Shaping a nanobody against a DinB-like protein

We start with a nanobody of 120 residues that finds no convincing way to sit on its target, a DinB-like domain-containing protein from the Terrabacteria group.

Here is the target sequence: MQVNWHAEVSAQLTWYWDHVFRPSLEGLTDEEYLWEPVGNCWTVRPAGNGAFRCDWSWPTPTPPPFTTIAWRLCHLGANVMGIRANQHFGDGALTIEGIRWPGRAKDAVDFVEQAYRDWTSGVAALDEAGLARRSGYYEGPFSDQPLATLVLHVNREVVHHAAGIAQLRELYRDRRTIIPPPRPH

And here is the starting nanobody: QVQLQESGGGLVQAGGSLRLSCAASGSISSDSWIGWYRQAPGKQRELVAAIKNAGDIIYANSVKGRFTISRDNAANTVYLQMNSLKPEDTAVYYCNVGRRIVMDFTIQYWGQGTQVTVSS

All the structures and binding outcomes we discuss are computed, and none has been measured. Numbering runs sequentially along each chain, without an antibody numbering scheme. Every swap is in the nanobody, mostly in its binding loops CDR1, CDR2 and CDR3, and each variant is built on the running best and compared with it.

1. We begin with I28V/G98P, in CDR1 and CDR3. Without a reliable pose, neither original residue has a partner we can name. The modelled interface deteriorates, so we keep the starting design. The variant has no settled pose either. Proline may restrict a loop that glycine leaves flexible, but there are no contacts to explain the result.

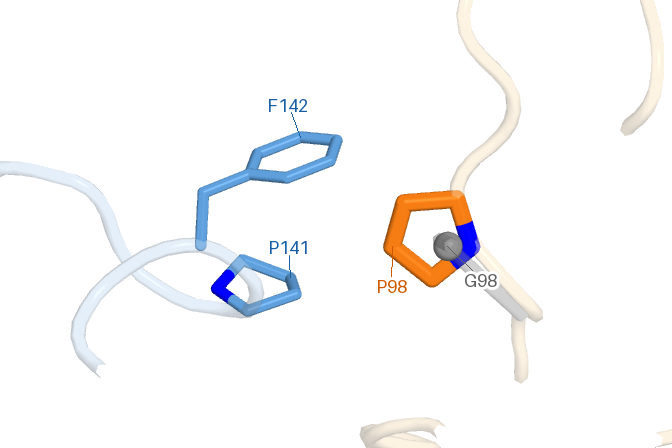
G98P near target P141 and F142, with the old binder laid onto the new pose, the old residue in gray, the new in orange and the target's in blue. Each close-up shows one of several predicted models, with close polar atoms joined by dashes; some don't hold up in repeat predictions, and the text doesn't count them.

2. Next comes I28L/R99L, in the same loops, again with no trustworthy contacts beforehand. This pair is expected to enhance affinity and becomes the running best. A pose emerges, with L28 against target W58 and L99 against both W56 and W58. Leucine plausibly suits these broad tryptophan rings better than a charged arginine does, though the swaps arrive together and share the credit.

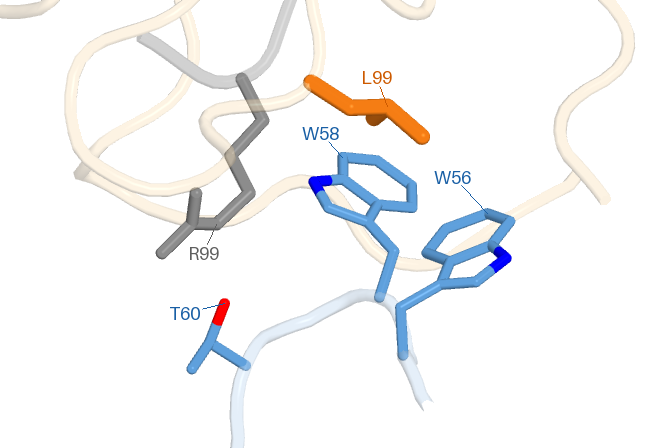
R99L beside target W56, W58 and T60.

3. In S30G/R100I, we change a CDR1 serine with no consistent partner and a CDR3 arginine that grazes target T60. The modelled interface improves, and both swaps are carried forward. G30 only brushes target W58, while I100 brushes W58 and T60. Such light contacts explain little. Perhaps a more flexible CDR1, or less positive charge in CDR3, helps the loops settle.

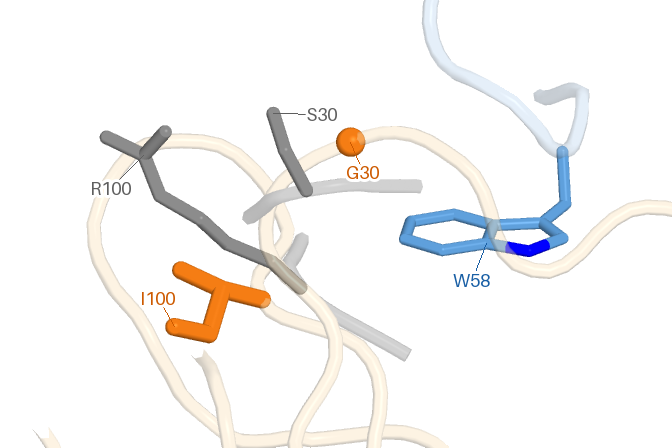
S30G/R100I with target W58.

4. I101P/I107L alters CDR3 where I101 rests against target helix residues W71 and H75, and I107 against W56. Predicted affinity falls, and the running best stands. P101 keeps only a glancing contact with H75, while L107 holds W56 and adds target I96. Nearby, the nanobody's D104 loses its hydrogen bond to target H153 and meets N79, and the M103 backbone bonds to H153 instead. Proline may be reshaping the loop as well as giving up hydrophobic contact.

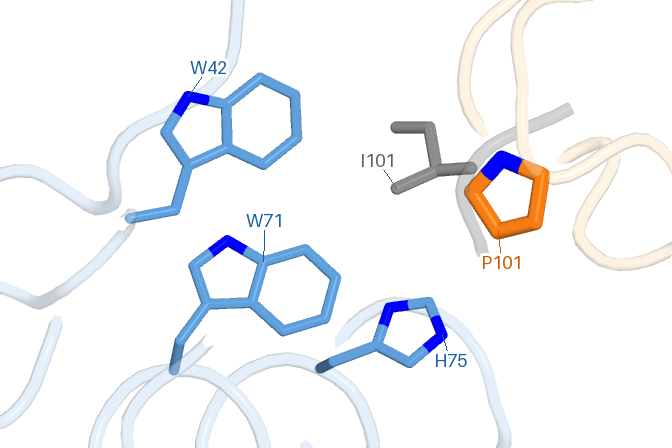
I101P among target W42, W71 and H75.

5. Back in CDR1, L28A/G30A replaces residues that each just skim target W58 in the running best. The modelled interface is essentially unchanged, and we adopt neither swap. A28 still skims W58, and A30 has no lasting contact. A large side chain at position 28 therefore seems unnecessary in this pose.

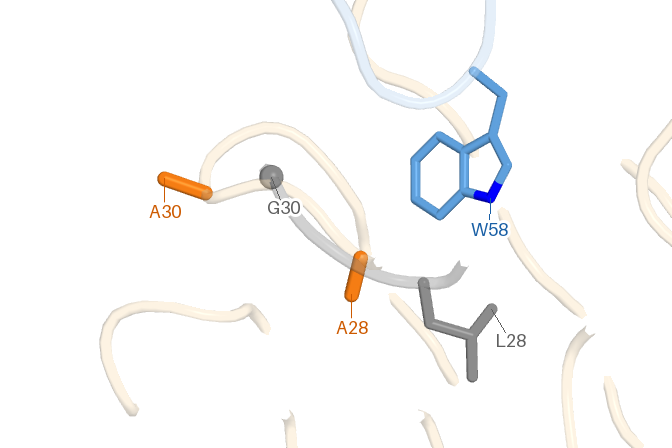
L28A/G30A next to target W58.

6. Now consider D104N/I107N. The nanobody's D104 forms a salt bridge with target R84 and a hydrogen bond with H153, but also presses against the similarly charged E157. I107 lies on target W56. Expected affinity stays about level, so the running best remains. N104 hydrogen bonds to target H75 and E157, while N107 lightly meets W56, N79 and I96. New bonds and relief from repulsion may offset the lost salt bridge and packing.

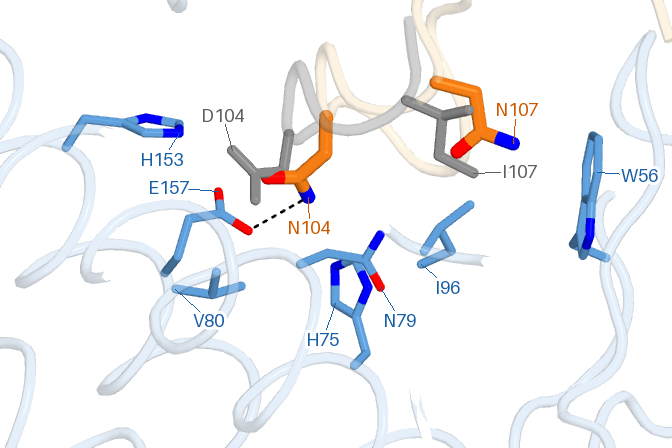
D104N/I107N with target residues including W56, H75, N79 and E157.

7. A50M/I100S changes a CDR2 alanine that grazes target P141 and a CDR3 isoleucine at the fringe of W58 and T60. The pair is expected to reduce affinity and is dropped. M50 makes fuller contact with P141, whereas S100 retains only a faint touch on T60. The contacts leave the cause unclear, although methionine could crowd its neighbours, or serine could support the CDR3 shape less well.

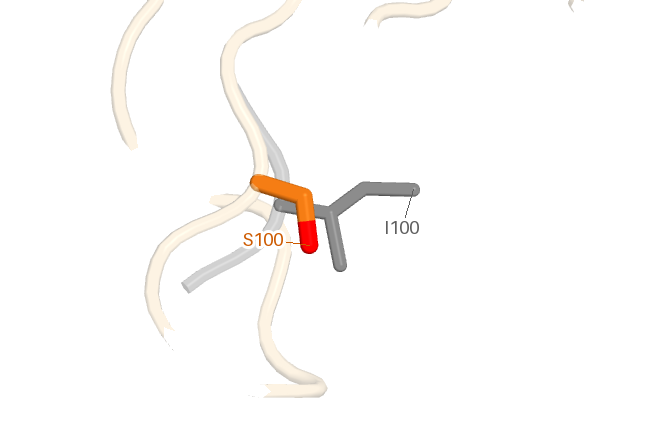
I100S, with no target residue near enough to be drawn.

8. With L28Y/M103S, we replace a leucine that brushes target W58 and a CDR3 methionine loosely touching H153, E157 and H160. The modelled interface holds steady, and we keep the running best. Y28 lies against W58, S103 hydrogen bonds to E157, and the nanobody's F105 gains contact with target F142. These additions may merely repay the cost of taking polar groups out of water.

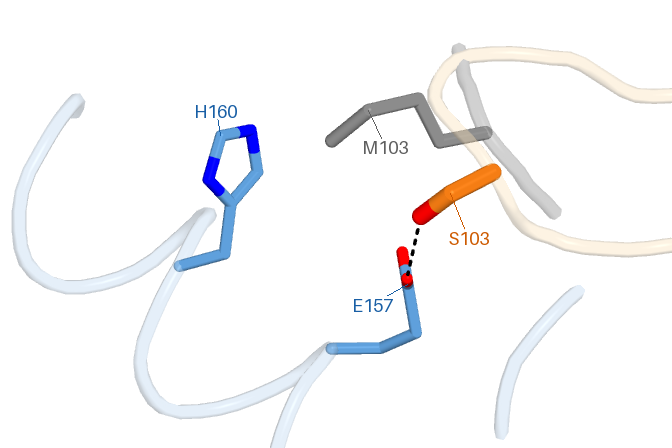
M103S beside target E157 and H160.

9. D104R/I107N revisits the aspartate paired with target R84 and the isoleucine on W56. Here the modelled interface deteriorates, and the variant is set aside. R104 only grazes target H75, N107 makes the same light contacts as in variant 6, and the nanobody's V102 comes away from target W71. Only position 104 differs from variant 6, so arginine fares worse than asparagine. Its length, or its positive charge near R84, may displace the loop.

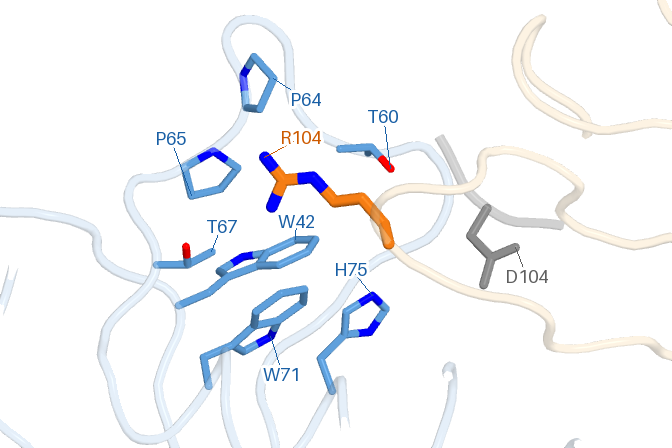
D104R, with the old binder laid onto the new pose, near target residues including W42, W71 and H75.

10. I58R/I107P acts on separate patches: the nanobody's I58, in CDR2, sits against target P141, and I107 against W56. We expect reduced affinity from this pair and leave it behind. R58 contacts both P141 and F142, and P107 still meets W56, so lost contacts do not account for it. A charge beside nonpolar rings or a constrained CDR3 backbone could be responsible.

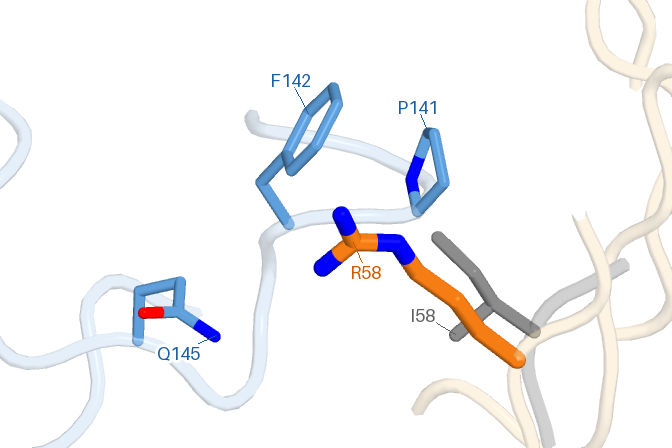
I58R near target P141, F142 and Q145.

11. In I101L/F105Q, the CDR3 isoleucine starts against target W71 and H75, and the phenylalanine along the target loop of E139, G140 and P141. The modelled interface deteriorates sharply, and neither swap is kept. L101 retains its partners and adds target W42, but Q105 holds only P141. Trading a broad aromatic face for a polar amide is a likely cost, although the altered branching at 101 may also matter.

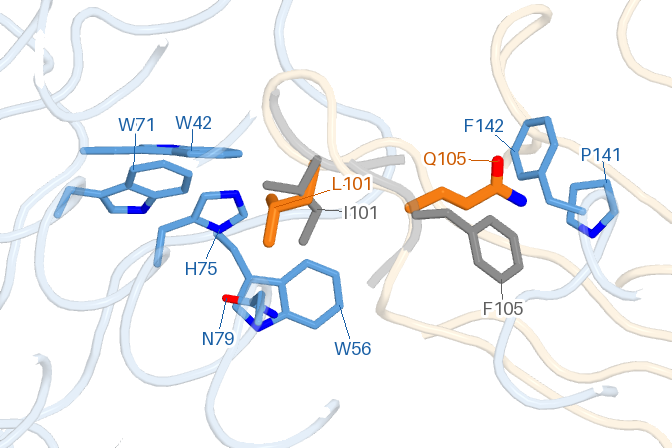
I101L/F105Q with target residues including W42, W71, H75 and P141.

12. S29F is a single swap in CDR1, where serine lightly touches target W58 and P59. Predicted affinity hardly moves, so serine stays. Phenylalanine makes the same marginal contacts despite its size, which suggests that this position offers the ring nowhere to bury itself.

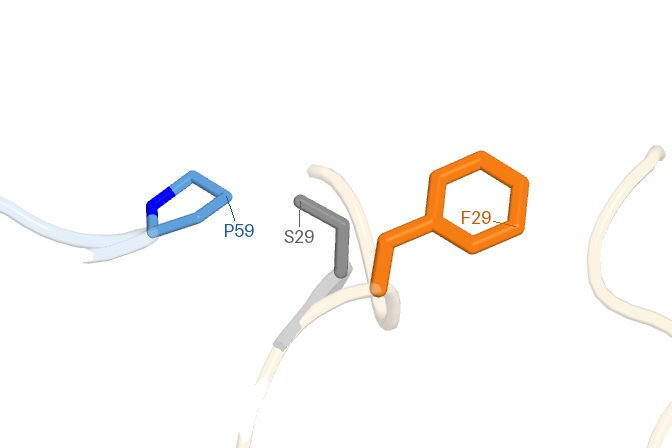
S29F beside target P59.

13. L99F/T106L replaces the CDR3 leucine spanning target W56 and W58 and the threonine resting on N79. There is no appreciable change in the modelled interface, and the running best continues. F99 keeps W58 but leaves W56, and L106 has no regular partner. The lost contacts may be dispensable, or the larger ring against W58 may compensate.

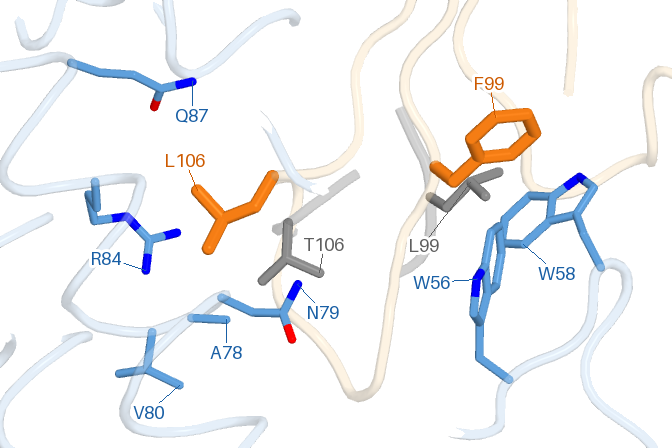
L99F/T106L with target residues including W56, W58 and N79.

14. G98Y puts tyrosine at a CDR3 position where glycine makes no sustained contact with the target. The modelled interface improves greatly, giving us a new running best. Y98 lies across target G140, P141 and F142, and as the only swap it earns the credit. The likely reason is that its flat ring covers exposed glycine backbone and fits against the proline and phenylalanine rings. Replacing glycine may also steady the loop.

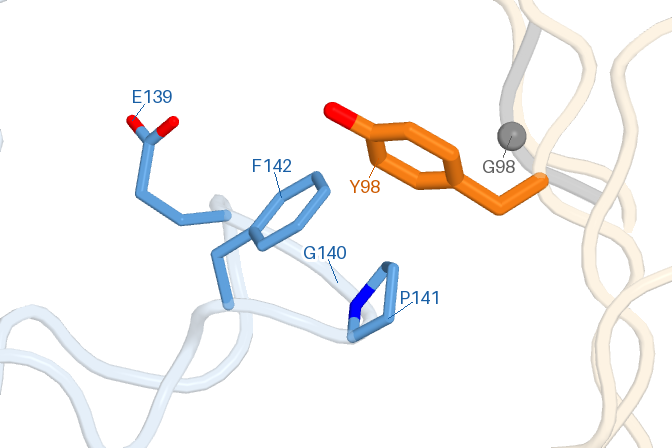
G98Y against target E139, G140, P141 and F142.

15. On that background we try D104T/Y109F. D104 still bonds to target R84 and H153 beside E157, and Y109, also in CDR3, brushes W56. The swaps are expected to reduce affinity and are not retained. T104 hydrogen bonds to target H75 and E157 and makes a backbone hydrogen bond with N79, while F109 loses touch with the target. The missing salt bridge may contribute, but variant 6 tolerates that loss, so threonine's branched shape or the removed tyrosine hydroxyl could matter too.

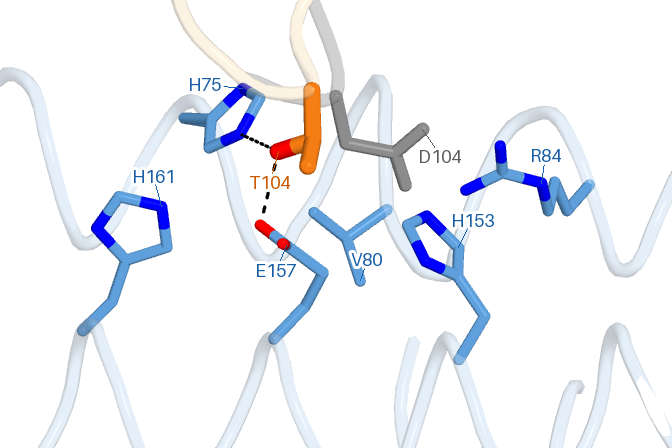
D104T among target residues including H75, R84, H153 and E157.

16. I58V/V102G shortens the nanobody's I58, which leans on target P141, and V102, which nestles against W42 and W71. The result is a poorer modelled interface, so both originals stay. V58 now only skims P141, G102 merely grazes target T60, and the backbone hydrogen bond from I101 to T60 disappears. Y98 gains contact with target E139, and F105 with I96, but apparently these cannot make up for the lost hydrophobic packing and loop support.

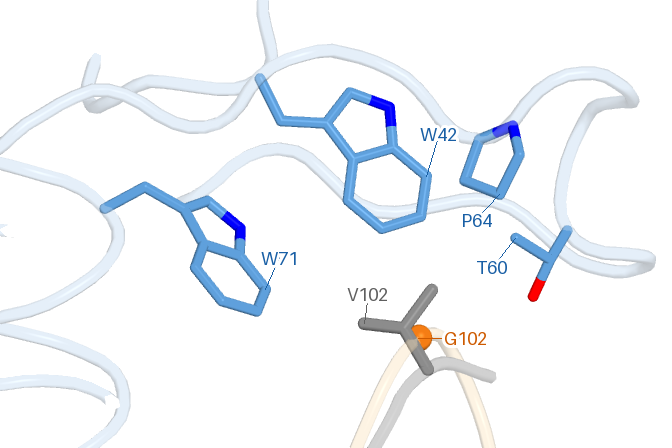
V102G near target W42, T60, P64 and W71.

17. In S27I/M103S, the CDR1 serine has a backbone hydrogen bond to target W58, and the methionine now rests on H161. Affinity is expected to remain much the same, and we carry neither swap forward. I27 preserves the backbone bond and adds contact with target P59, while S103 hydrogen bonds to E157 and H161. As in variant 8, a small polar residue at 103 seems a fair exchange for methionine.

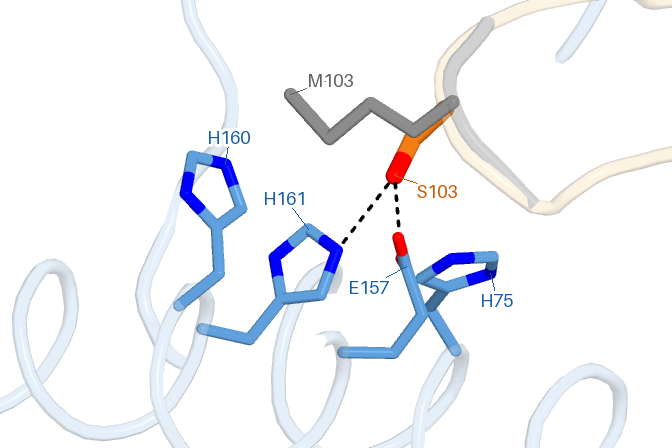
M103S with target H75, E157, H160 and H161.

18. Y98E/D104H replaces the tyrosine covering target G140, P141 and F142 and the aspartate bonded to R84 and H153. A large deterioration in the modelled interface follows, and the running best stands. E98 makes only faint contact with target E139, G140 and P141. H104 sits against H153 and E157 and hydrogen bonds to E157, without the salt bridge. Losing the ring and placing an acid near E139 probably hurts, consistent with variant 14, though histidine's share cannot be separated.

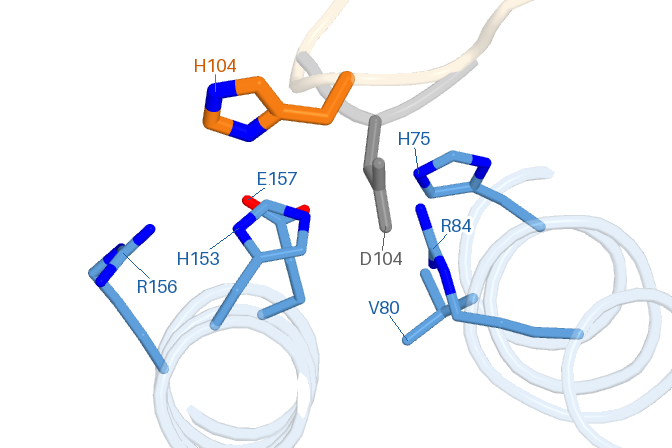
D104H among target residues including R84, H153 and E157.

The best design overall is variant 14, which carries I28L/S30G/G98Y/R99L/R100I. It has a confidently predicted interface, and its expected affinity is far higher than that of the start.

Its sequence is: QVQLQESGGGLVQAGGSLRLSCAASGSLSGDSWIGWYRQAPGKQRELVAAIKNAGDIIYANSVKGRFTISRDNAANTVYLQMNSLKPEDTAVYYCNVYLIIVMDFTIQYWGQGTQVTVSS

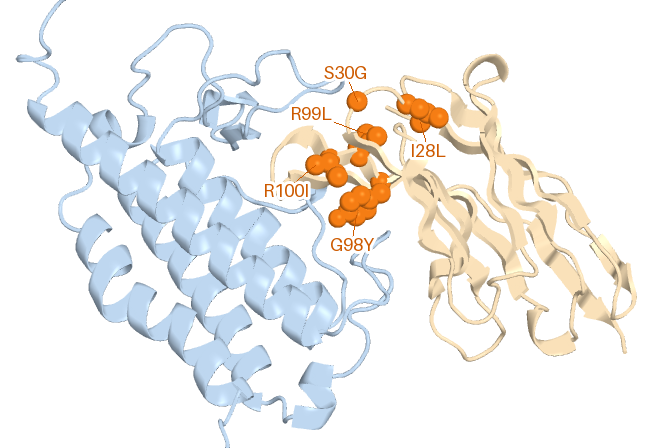
The whole final complex, with the target in pale blue, the nanobody in pale orange and the side chains that differ from the start as orange spheres.

So what does this target want from a binder? Most clearly, the predictions favor an aromatic residue at nanobody position 98, with tyrosine covering the target's G140 to F142 loop. The nanobody's W33, L47 and I58 also gather around target P141, while framework residues Y37, R45 and W110 meet target Y137.

They also favor hydrophobic CDR3 side chains against the target's tryptophans. In the final pose, L99 meets W58, I101 meets W42, W56 and W58, V102 meets W42 and W71, and F105 has shifted to W56, W71, H75 and N79. The target's polar patch around R84, H153 and E157 suits a compact polar residue at 104: aspartate, or asparagine in the one pairing tried. Nanobody positions 27 to 30 and 103 appear more forgiving once the pose is established.

The predictions argue against arginine at 104. With the caution that paired swaps require, they also discourage proline at 98, 101 or 107, charged side chains beside target P141, and stripping away the hydrophobic bulk at 102 or 105.